The target was a phosphopantetheine-binding protein from Actinomycetes.

Target sequence (residues cited without a prefix): MTEWPAEFDKLLRTYLPLLSDGSPLTASTSLPDLGLDSMSTVGLLLDVEELYGVRIPDDQLRAETFASAAALWSVVANLRTD

Starting antibody Fv (heavy chain H: and light chain L:, each numbered sequentially): VH: EVQLVESGPGLVKPSETLSLTCTVSRFRNSALLLTWIRQPPGKGLEWIGGIDFLGSTDYSSWAKSRVTISVDTSKNQFSLKLSSVTAADTAVYYCARYLVLGHRVISALDLWGQGTLVTVSS VL: DIQMTQSPSSLSASVGDRVTITCQSIKSISSKYLGWYQQKPGKAPKLLIYEASSLQSGVPSRFSGSGSGTDFTLTISSLQPEDFATYYCAGGPSGGIPATFGQGTKVEIK

The predicted pose of the binder on its target:
């Protein structure tokens, strides 16, 4: 079982062009290494916020947050219950 | 309503560093990816480089050795430093943002600052 | 960097004329990275067309864009006095930050 929901995994994959179809997305793999760039990072932020109905606080809009699937999911998961 | 405002000194001496700031009236969803463009008097538009909200930068070929772009999100400010200026760097400098439709970032600049003239002269 | 060349560099036309401006790149680029901008004297550029053919909100329908590959066209179907301006095409790198601009086309009203 992955550390995040299937919806989140599917969403991430739309922004990761260098991740082969069917390959597992690991919790610590670098998202920039999988093709996440400046434009796709903005798109991912907006898409995640809409999908889960959250607004990521400005102080968590950091490179570390977008460095891995686990880092981004951790922030989203902490916000979604409200 | 998002607004972009360039600011900085209007006159810079040759060999010195040109420093400009782009201030964004509202940060979120409207200025997550910004770019600097310049226009010498009577000439066309020239892309300098850009920066995202995380501080990741990209530069035109000519700019890589002389330009540093940075962001201070706590101040809603994006900055441009251009070193070792000559008269050829005299231009109106603009900051601009990328169009966002829904969740898709479009490779087009839908909002521009009014521009600030920088003259390089002794 | 993508190199963009516009033609003509300037033109004069009468109110009501159909005006066509072309933009060429040496290498093929995706239509989704091609935009057209209008700049009036003393003002910042204004986006007219994005993704080669999509009309930006608030832009009059007399403006249209077309083309693909290496050749793109901006058309003003019936030139108006307020269309006196310089027009720029711009292409952006795939997946990246910002545009390379054509050298511009100055449109003068007779």
């Amino acid at each position: 079982m992955t550390e995040w929901p299937a919806e989140f995994d599917k969403l991430l994959r739309t922004y990761l062009p260098l991740l082969s179809d069917g390959s597992p997305l690991t919790a610590s793999t670098s998202l920039p290494d999988l093709g996440l760039d400046s434009m796709s990072t903005v798109g991912l932020l907006l898409d995640v916020e809409e999908l889960y109905g959250v607004r990521i606080p400005d102080d968590q809009l950091r490179a570390e947050t977008f460095a891995s699937a686990a880092a981004l999911w951790s922030v989203v998961a902490n916000l979604r219950t409200d | 309503e998002v607004q972009l405002v360039e600011s900085g000194p209007g006159l810079v001496k040759p060999s010195e560093t040109l420093s400009l700031t782009c201030t964004v009236s509202r940060f979120r969803n409207s200025a997550l990816l910004l770019t600097w463009i310049r226009q010498p008097p009577g000439k066309g538009l020239e892309w300098i480089g850009g920066i995202d909200f995380l501080g990741s930068t990209d530069y035109s070929s000519w700019a890589k050795s002389r330009v540093t772009i940075s962001v201070d999100t706590s101040k809603n400010q994006f900055s441009l430093k251009l070193s070792s200026v000559t008269a050829a760097d005299t231009a109106v400098y603009y900051c601009a943002r990328y169009l966002v439709l829904g969740h898709r970032v479009i490779s087009a600049l839908d909002l521009w600052g009014q521009g600030t003239l920088v003259t390089v002269s002794s | 960097d993508i190199q963009m060349t516009q033609s003509p560099s300037s033109l004069s036309a009468s109110v009501g004329d159909r005006v066509t401006i072309t933009c060429q790149s040496i290498k093929s680029i995706s239509s989704k990275y091609l935009g057209w901008y209008q700049q009036k004297p003393g003002k910042a550029p204004k986006l007219l067309i994005y993704e080669a053919s999509s009309l930006q909100s608030g832009v009059p329908s007399r403006f249209s864009g077309s083309g693909s590959g290496t050749d793109f066209t901006l058309t003003i179907s019936s030139l108006q006095p307020e269309d006196f301006a310089t027009y720029y095409c711009a292409g952006g790198p795939s997946g990246g930050i910002p545009a390379t601009f054509g050298q511009g086309t100055k449109v003068e009203i007779k």

All structures and outcomes described here were computed predictions, and none was measured experimentally.

## Design 1

The starting Fv served as the first template and received H:D52->L and H:H103->N. In CDR-H2, H:D52 had hydrogen-bonded to S38. In CDR-H3, H:H103 had rested against L46, D47 and E50 and hydrogen-bonded to both acidic residues.

When these substitutions were introduced, predicted binding became far looser. The variant could not be placed reliably on the target, so its contacts were unknown. Leucine cannot keep a side-chain hydrogen bond to S38, which may have contributed. Neither substitution was retained.

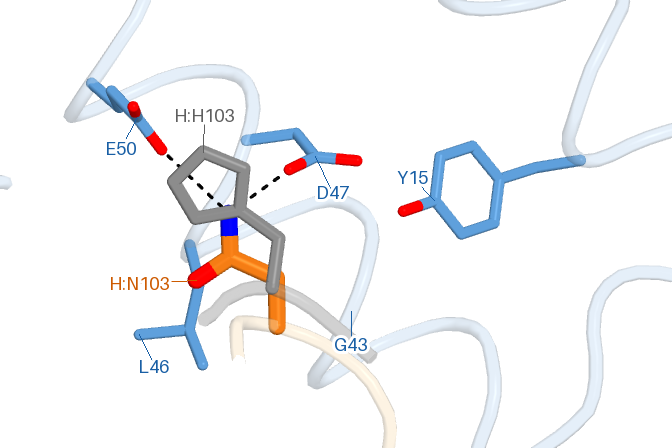
H:H103->N beside Y15, G43, L46, D47 and E50, with the old side chain gray, the new one orange and the target residues blue. In every panel, a dashed line is a polar contact in that particular model; a bond that most other predictions lack is treated as absent in the text.

## Design 2

H:N29->Q in CDR-H1 was paired with H:D52->K. H:N29 had only grazed L46 and R55, while H:D52 had supplied the hydrogen bond to S38.

Next to the template, this variant was predicted to bind far worse, and it was discarded. H:Q29 made no lasting contact, and H:K52 lay against S38 without hydrogen-bonding to it. H:F53 gained contact with S38, while H:R28 lost contact with L61. Together with design 1, this suggested that S38 favored a short hydrogen-bond acceptor at H:52, although that position was never changed alone.

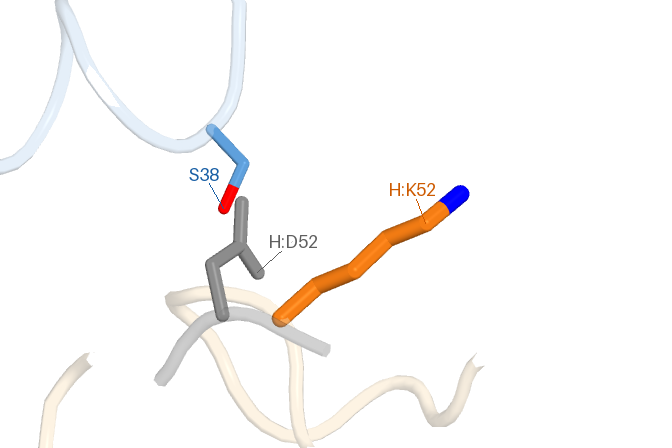
H:D52->K beside target residue S38.

## Design 3

H:H103->N was combined with L:G95->Y in CDR-L3. The histidine had engaged L46, D47 and E50, and the glycine had lightly brushed D37.

No appreciable effect on affinity was predicted, and the template stayed unchanged. H:N103 kept the hydrogen bonds to D47 and E50 and still sat against L46 and D47, while L:Y95 found no stable partner. An amide therefore seemed able to do the polar work of the histidine ring, which pointed to H:D52->L as the likelier liability in design 1.

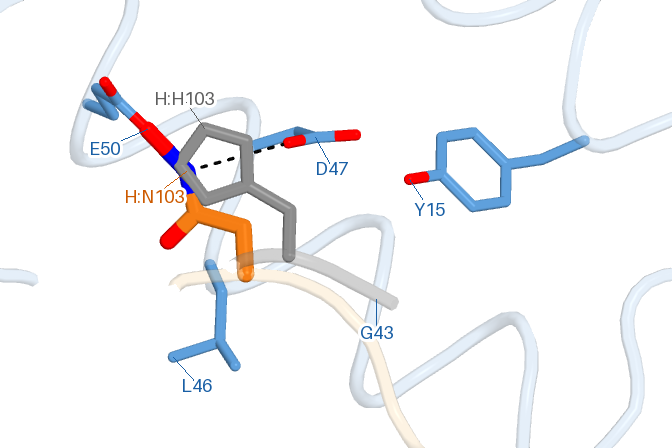
H:H103->N with target residues Y15, G43, L46, D47 and E50.

## Design 4

H:V100->L and H:H103->N were both made in CDR-H3. H:V100 had scarcely reached L46, on the same target helix that H:H103 had engaged.

The pair probably left the binder holding the target more tightly, according to the prediction, and this design became the template. H:L100 now packed against L46, and H:N103 kept its L46 contact and its hydrogen bonds to D47 and E50. In CDR-H1, H:L32 gained contacts with L45 and L46. Since H:H103->N had appeared neutral in design 3, the likeliest explanation was that the longer leucine helped bury the nonpolar surface around L46, though it was not tested alone.

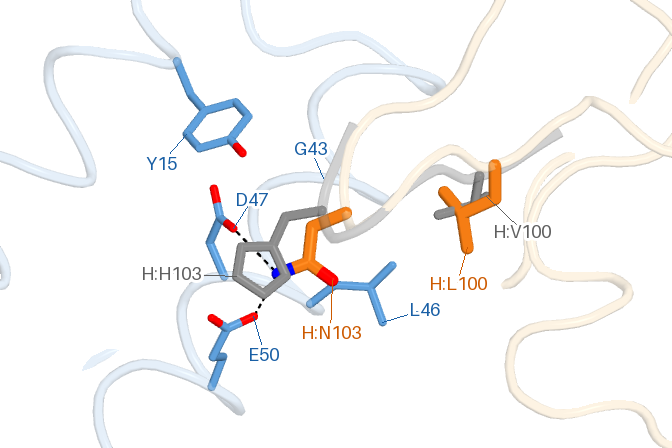
H:V100->L and H:H103->N with target residues Y15, G43, L46, D47 and E50.

## Design 5

This design carried H:L54->T and H:D58->E in CDR-H2, with H:I106->V in CDR-H3. H:L54 had covered L61, R62, A63 and F66. H:D58 had made no consistent contact, and H:I106 had just reached M39.

Per the model, these substitutions enhanced recognition of the target, and all three passed into the new template. H:T54 touched only R62 and A63, H:E58 remained unengaged, and H:V106 still grazed M39. A smaller, partly polar residue may have suited the surface beside R62, but the contacts did not explain the gain, and no single substitution could be credited.

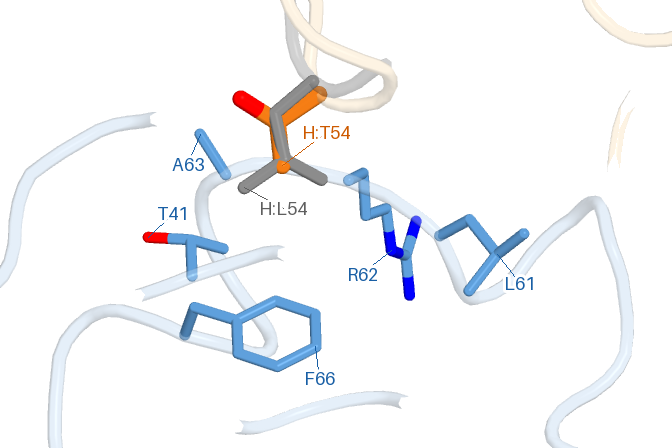
H:L54->T with target residues T41, L61, R62, A63 and F66.

## Design 6

The substitutions were H:T57->A in CDR-H2, H:S107->N in CDR-H3 and L:I97->M in CDR-L3. H:T57 had lacked a regular target partner, whereas H:S107 had leaned on M39 and L:I97 on S38.

What these changes did to predicted binding was leave it about as it was, and they were not adopted. H:A57 was likewise unengaged, H:N107 and L:M97 kept their predecessors' partners, and H:Y98 gained contact with M39. The surface around S38 and M39 apparently accommodated these uncharged replacements without net benefit.

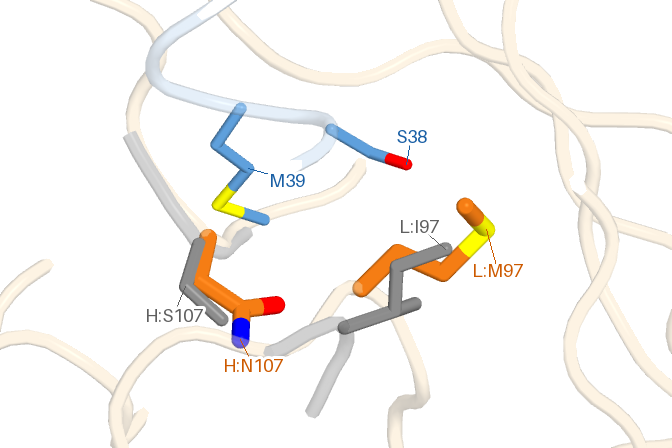
H:S107->N and L:I97->M beside target residues S38 and M39.

## Design 7

H:L32->M was made alongside H:S107->T and L:I97->V. H:L32 had nestled against the hydrophobic helical residues V42, L45 and L46. H:S107 had touched M39, and L:I97 had touched S38.

Introducing the three gave looser predicted binding, so the template was kept. H:M32 held V42 and L45 but lost L46, and L:V97 left S38 and only skimmed M39. H:T107 stayed on M39, joined by H:Y98. Poorer coverage of L46 or the shorter reach of valine could each have accounted for the decline.

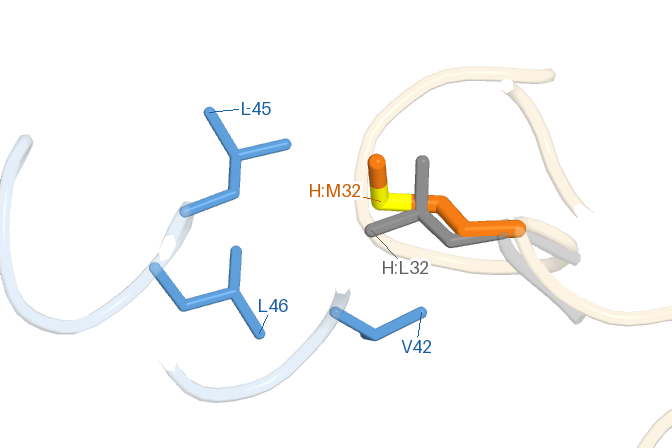
H:L32->M with target residues V42, L45 and L46.

## Design 8

H:F53->K in CDR-H2 was combined with L:G95->D and L:G96->K in CDR-L3. H:F53 had occupied a largely nonpolar patch formed by T41, V42, L45, L61 and F66. Both glycines had brushed D37, and L:G96 had also brushed M39.

Compared with the template, the variant was predicted to bind far worse and was dropped. No dependable binding arrangement emerged. Burying a charge in place of the aromatic ring was plausibly costly, although replacing adjacent glycines could also have strained CDR-L3.

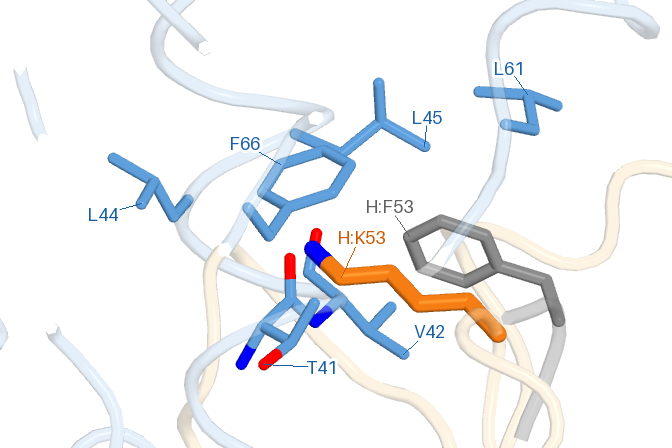
H:F53->K, overlaid on the template's pose, with target residues T41, V42, L44, L45, L61 and F66.

## Design 9

H:L32->F was paired with L:P98->I in CDR-L3. H:L32 had contacted V42, L45 and L46, while L:P98 had made no persistent contact.

The predicted effect on affinity was detrimental, and neither substitution was kept. H:F32 reached the same residues as leucine and L:I98 remained unengaged, but H:S107 lost its contact with M39. The rigid ring may have fitted the helix less well, or removing the proline may have disturbed the neighboring loops. The contacts did not distinguish these possibilities.

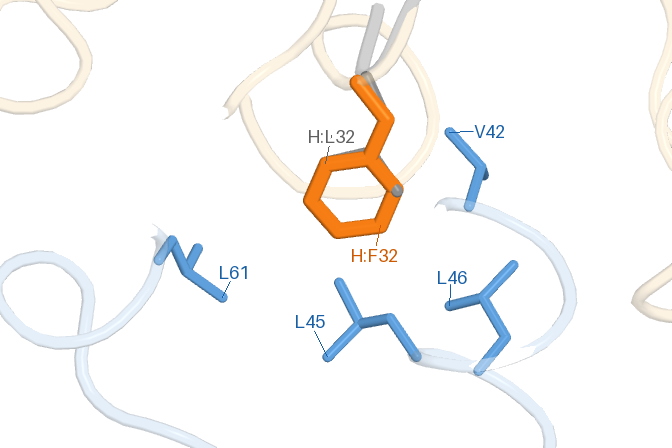
H:L32->F with target residues V42, L45, L46 and L61.

## Design 10

H:L100->R was combined with the reversion H:N103->H. Both outgoing residues had rested on L46, and H:N103 had also lain against D47 and hydrogen-bonded to D47 and E50.

The pair probably left binding about as tight as before, by the model's estimate, and the template stood. H:R100 still contacted L46. H:H103 kept the asparagine's interactions, adding close contact with E50 and a hydrogen bond to the D47 backbone. The aliphatic stem of arginine may have stood in for leucine, consistent with reach toward L46 being what mattered at H:100.

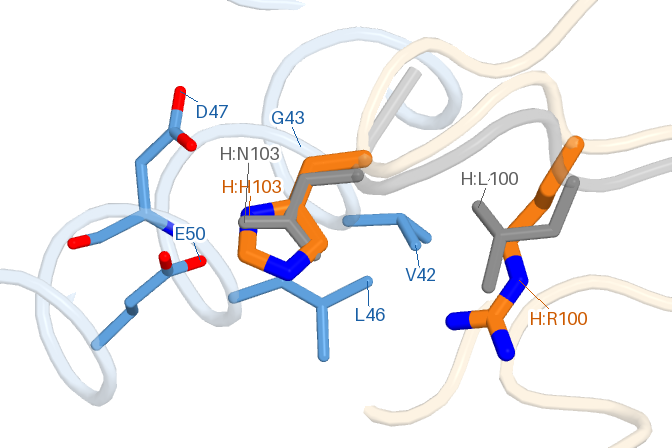
H:L100->R and H:N103->H with target residues V42, G43, L46, D47 and E50.

## Design 11

H:R28->M in CDR-H1 accompanied H:S56->N in CDR-H2. H:R28 had formed salt bridges with the target's E49 and D58, hydrogen-bonded to the I56 backbone, and lain against L61 and the like-charged R55. H:S56 had made only glancing contact with S38.

Per the model, the pair severely impaired recognition of the target, and it was rejected. The complex was too uncertain for contacts to be assigned. Methionine could reproduce neither the salt bridges nor the hydrogen bond, a loss that likely outweighed any relief of repulsion from R55.

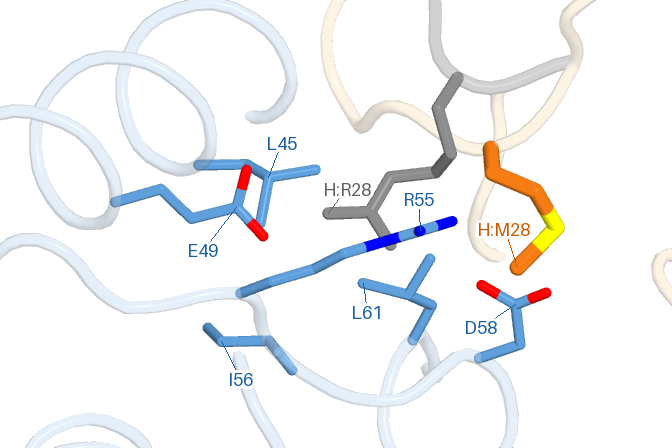
H:R28->M, overlaid on the template's pose, with target residues L45, E49, R55, I56, D58 and L61.

## Design 12

This design combined H:R28->Y, H:L32->F and H:N103->M. H:R28 had bridged E49 and D58 while contacting R55, I56 and L61. H:L32 had covered V42, L45 and L46, and H:N103 had hydrogen-bonded to D47 and E50.

What the three did to predicted binding was weaken it greatly, and none was carried forward. H:Y28 touched only R55, and H:F32 lost L46. H:M103 lay along L46, D47 and E50 without hydrogen bonds, while H:T54 gained contact with F66. Depriving the target's acidic residues of their polar partners was a likely cause, though the individual effects were not separated.

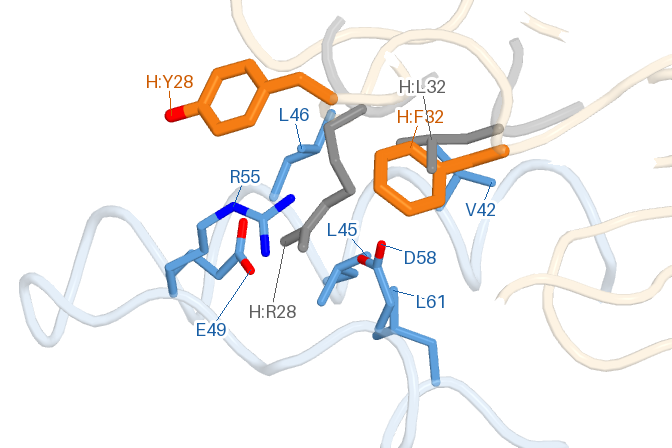
H:R28->Y and H:L32->F with target residues V42, L45, L46, E49, R55, D58 and L61.

## Design 13

H:F53->Y was made together with H:N103->Q. The phenylalanine had sat among T41, V42, L45, L61 and F66, and the asparagine had engaged L46, D47 and E50.

With both introduced, modeled binding was far looser, and the template was retained. No trustworthy placement was obtained, although both substitutions were chemically conservative. The nonpolar patch may have lacked room or a partner for the tyrosine hydroxyl, or the longer glutamine may have misplaced its amide.

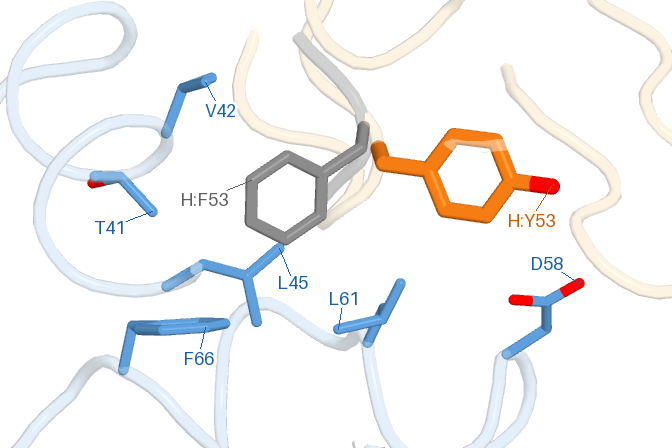
H:F53->Y with target residues T41, V42, L45, D58, L61 and F66.

## Design 14

The substitutions were H:F53->L, H:S56->D and L:G95->S. H:F53 had spanned the patch around V42 and F66, whereas H:S56 and L:G95 had only skirted S38 and D37, respectively.

Next to the template, this variant was expected to bind far worse, and it was set aside. Its position on the target was unresolved. Leucine may have been too small to replace the ring, which would fit designs 8 and 13 if the patch favored both bulk and nonpolarity. The new charge near S38 could also have contributed.

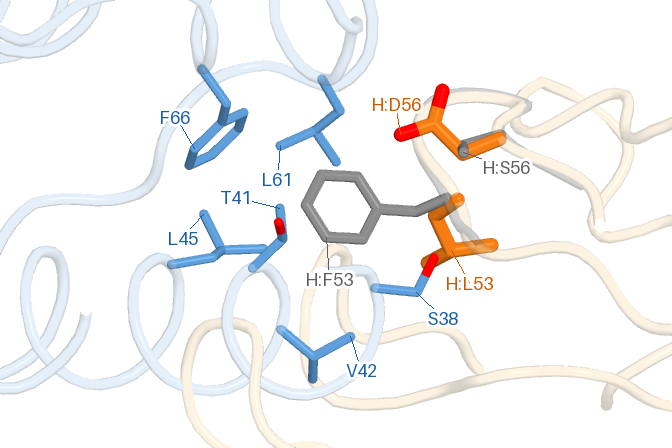
H:F53->L and H:S56->D, overlaid on the template's pose, with target residues S38, T41, V42, L45, L61 and F66.

## Design 15

H:T54->I was combined with H:N103->R and L:I97->R. H:T54 had touched R62 and A63, H:N103 had hydrogen-bonded to D47 and E50, and L:I97 had rested on S38.

The computed effect on affinity was detrimental, and the substitutions were not adopted. H:I54 extended to F66, and L:R97 hydrogen-bonded to S38. H:R103 lay against L46, D47 and E50 and formed a salt bridge with D47, but the hydrogen bond to E50 disappeared, as did the contact between H:S107 and M39. These losses, or the cost of accommodating two long charged side chains, may have outweighed the new interactions.

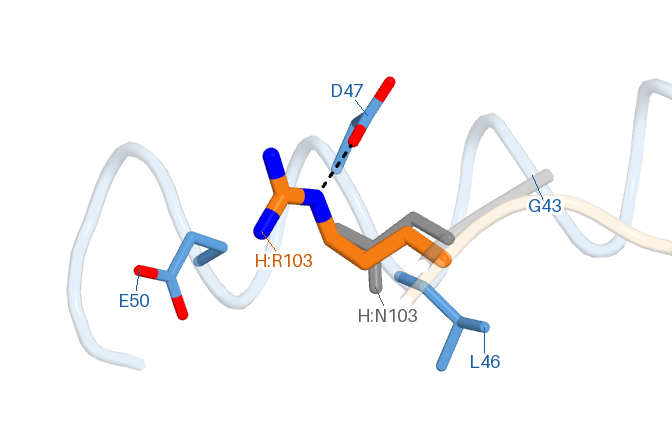
H:N103->R with target residues G43, L46, D47 and E50.

## Final design and target preferences

Design 5 was the best overall, with a confidently modeled interface and better predicted binding than the starting Fv. It carried H:L54->T, H:D58->E, H:V100->L, H:H103->N and H:I106->V.

Final sequence: VH: EVQLVESGPGLVKPSETLSLTCTVSRFRNSALLLTWIRQPPGKGLEWIGGIDFTGSTEYSSWAKSRVTISVDTSKNQFSLKLSSVTAADTAVYYCARYLLLGNRVVSALDLWGQGTLVTVSS VL: DIQMTQSPSSLSASVGDRVTITCQSIKSISSKYLGWYQQKPGKAPKLLIYEASSLQSGVPSRFSGSGSGTDFTLTISSLQPEDFATYYCAGGPSGGIPATFGQGTKVEIK

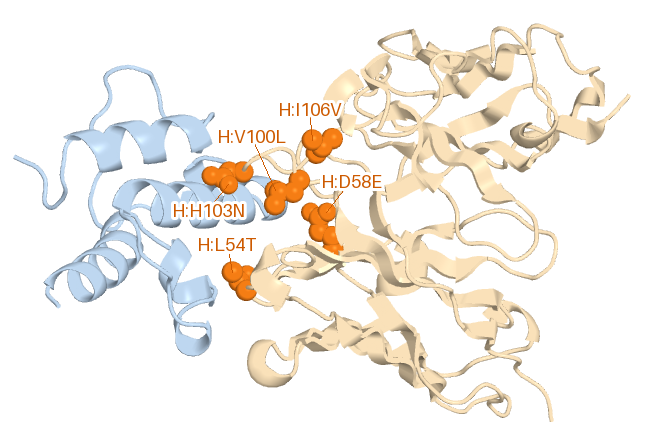
The final complex, with the target pale blue, the binder pale orange and the side chains that differ from the start as orange spheres.

Because substitutions always came in groups, the preferences at each position were inferred. The predictions favored a hydrophobic center, with phenylalanine at H:53 against T41, V42, L45, L61 and F66, leucine at H:32 against V42, L45 and L46, and a side chain at H:100 long enough to reach L46. H:L33, H:V105 and H:S107 covered M39, while L:I97 met S38 and H:T54 bordered R62 and A63.

Around this center, the predictions favored well-matched polar groups: arginine at H:28 for the target's E49, D58 and I56 backbone, aspartate at H:52 for S38, and asparagine or histidine at H:103 for D47 and E50. They argued most strongly against replacing H:R28, H:D52 or H:F53, since every design that did so fared far worse. Designs with methionine or phenylalanine at H:32, or with methionine, glutamine or arginine at H:103, were also disfavored, even when they gained new contacts.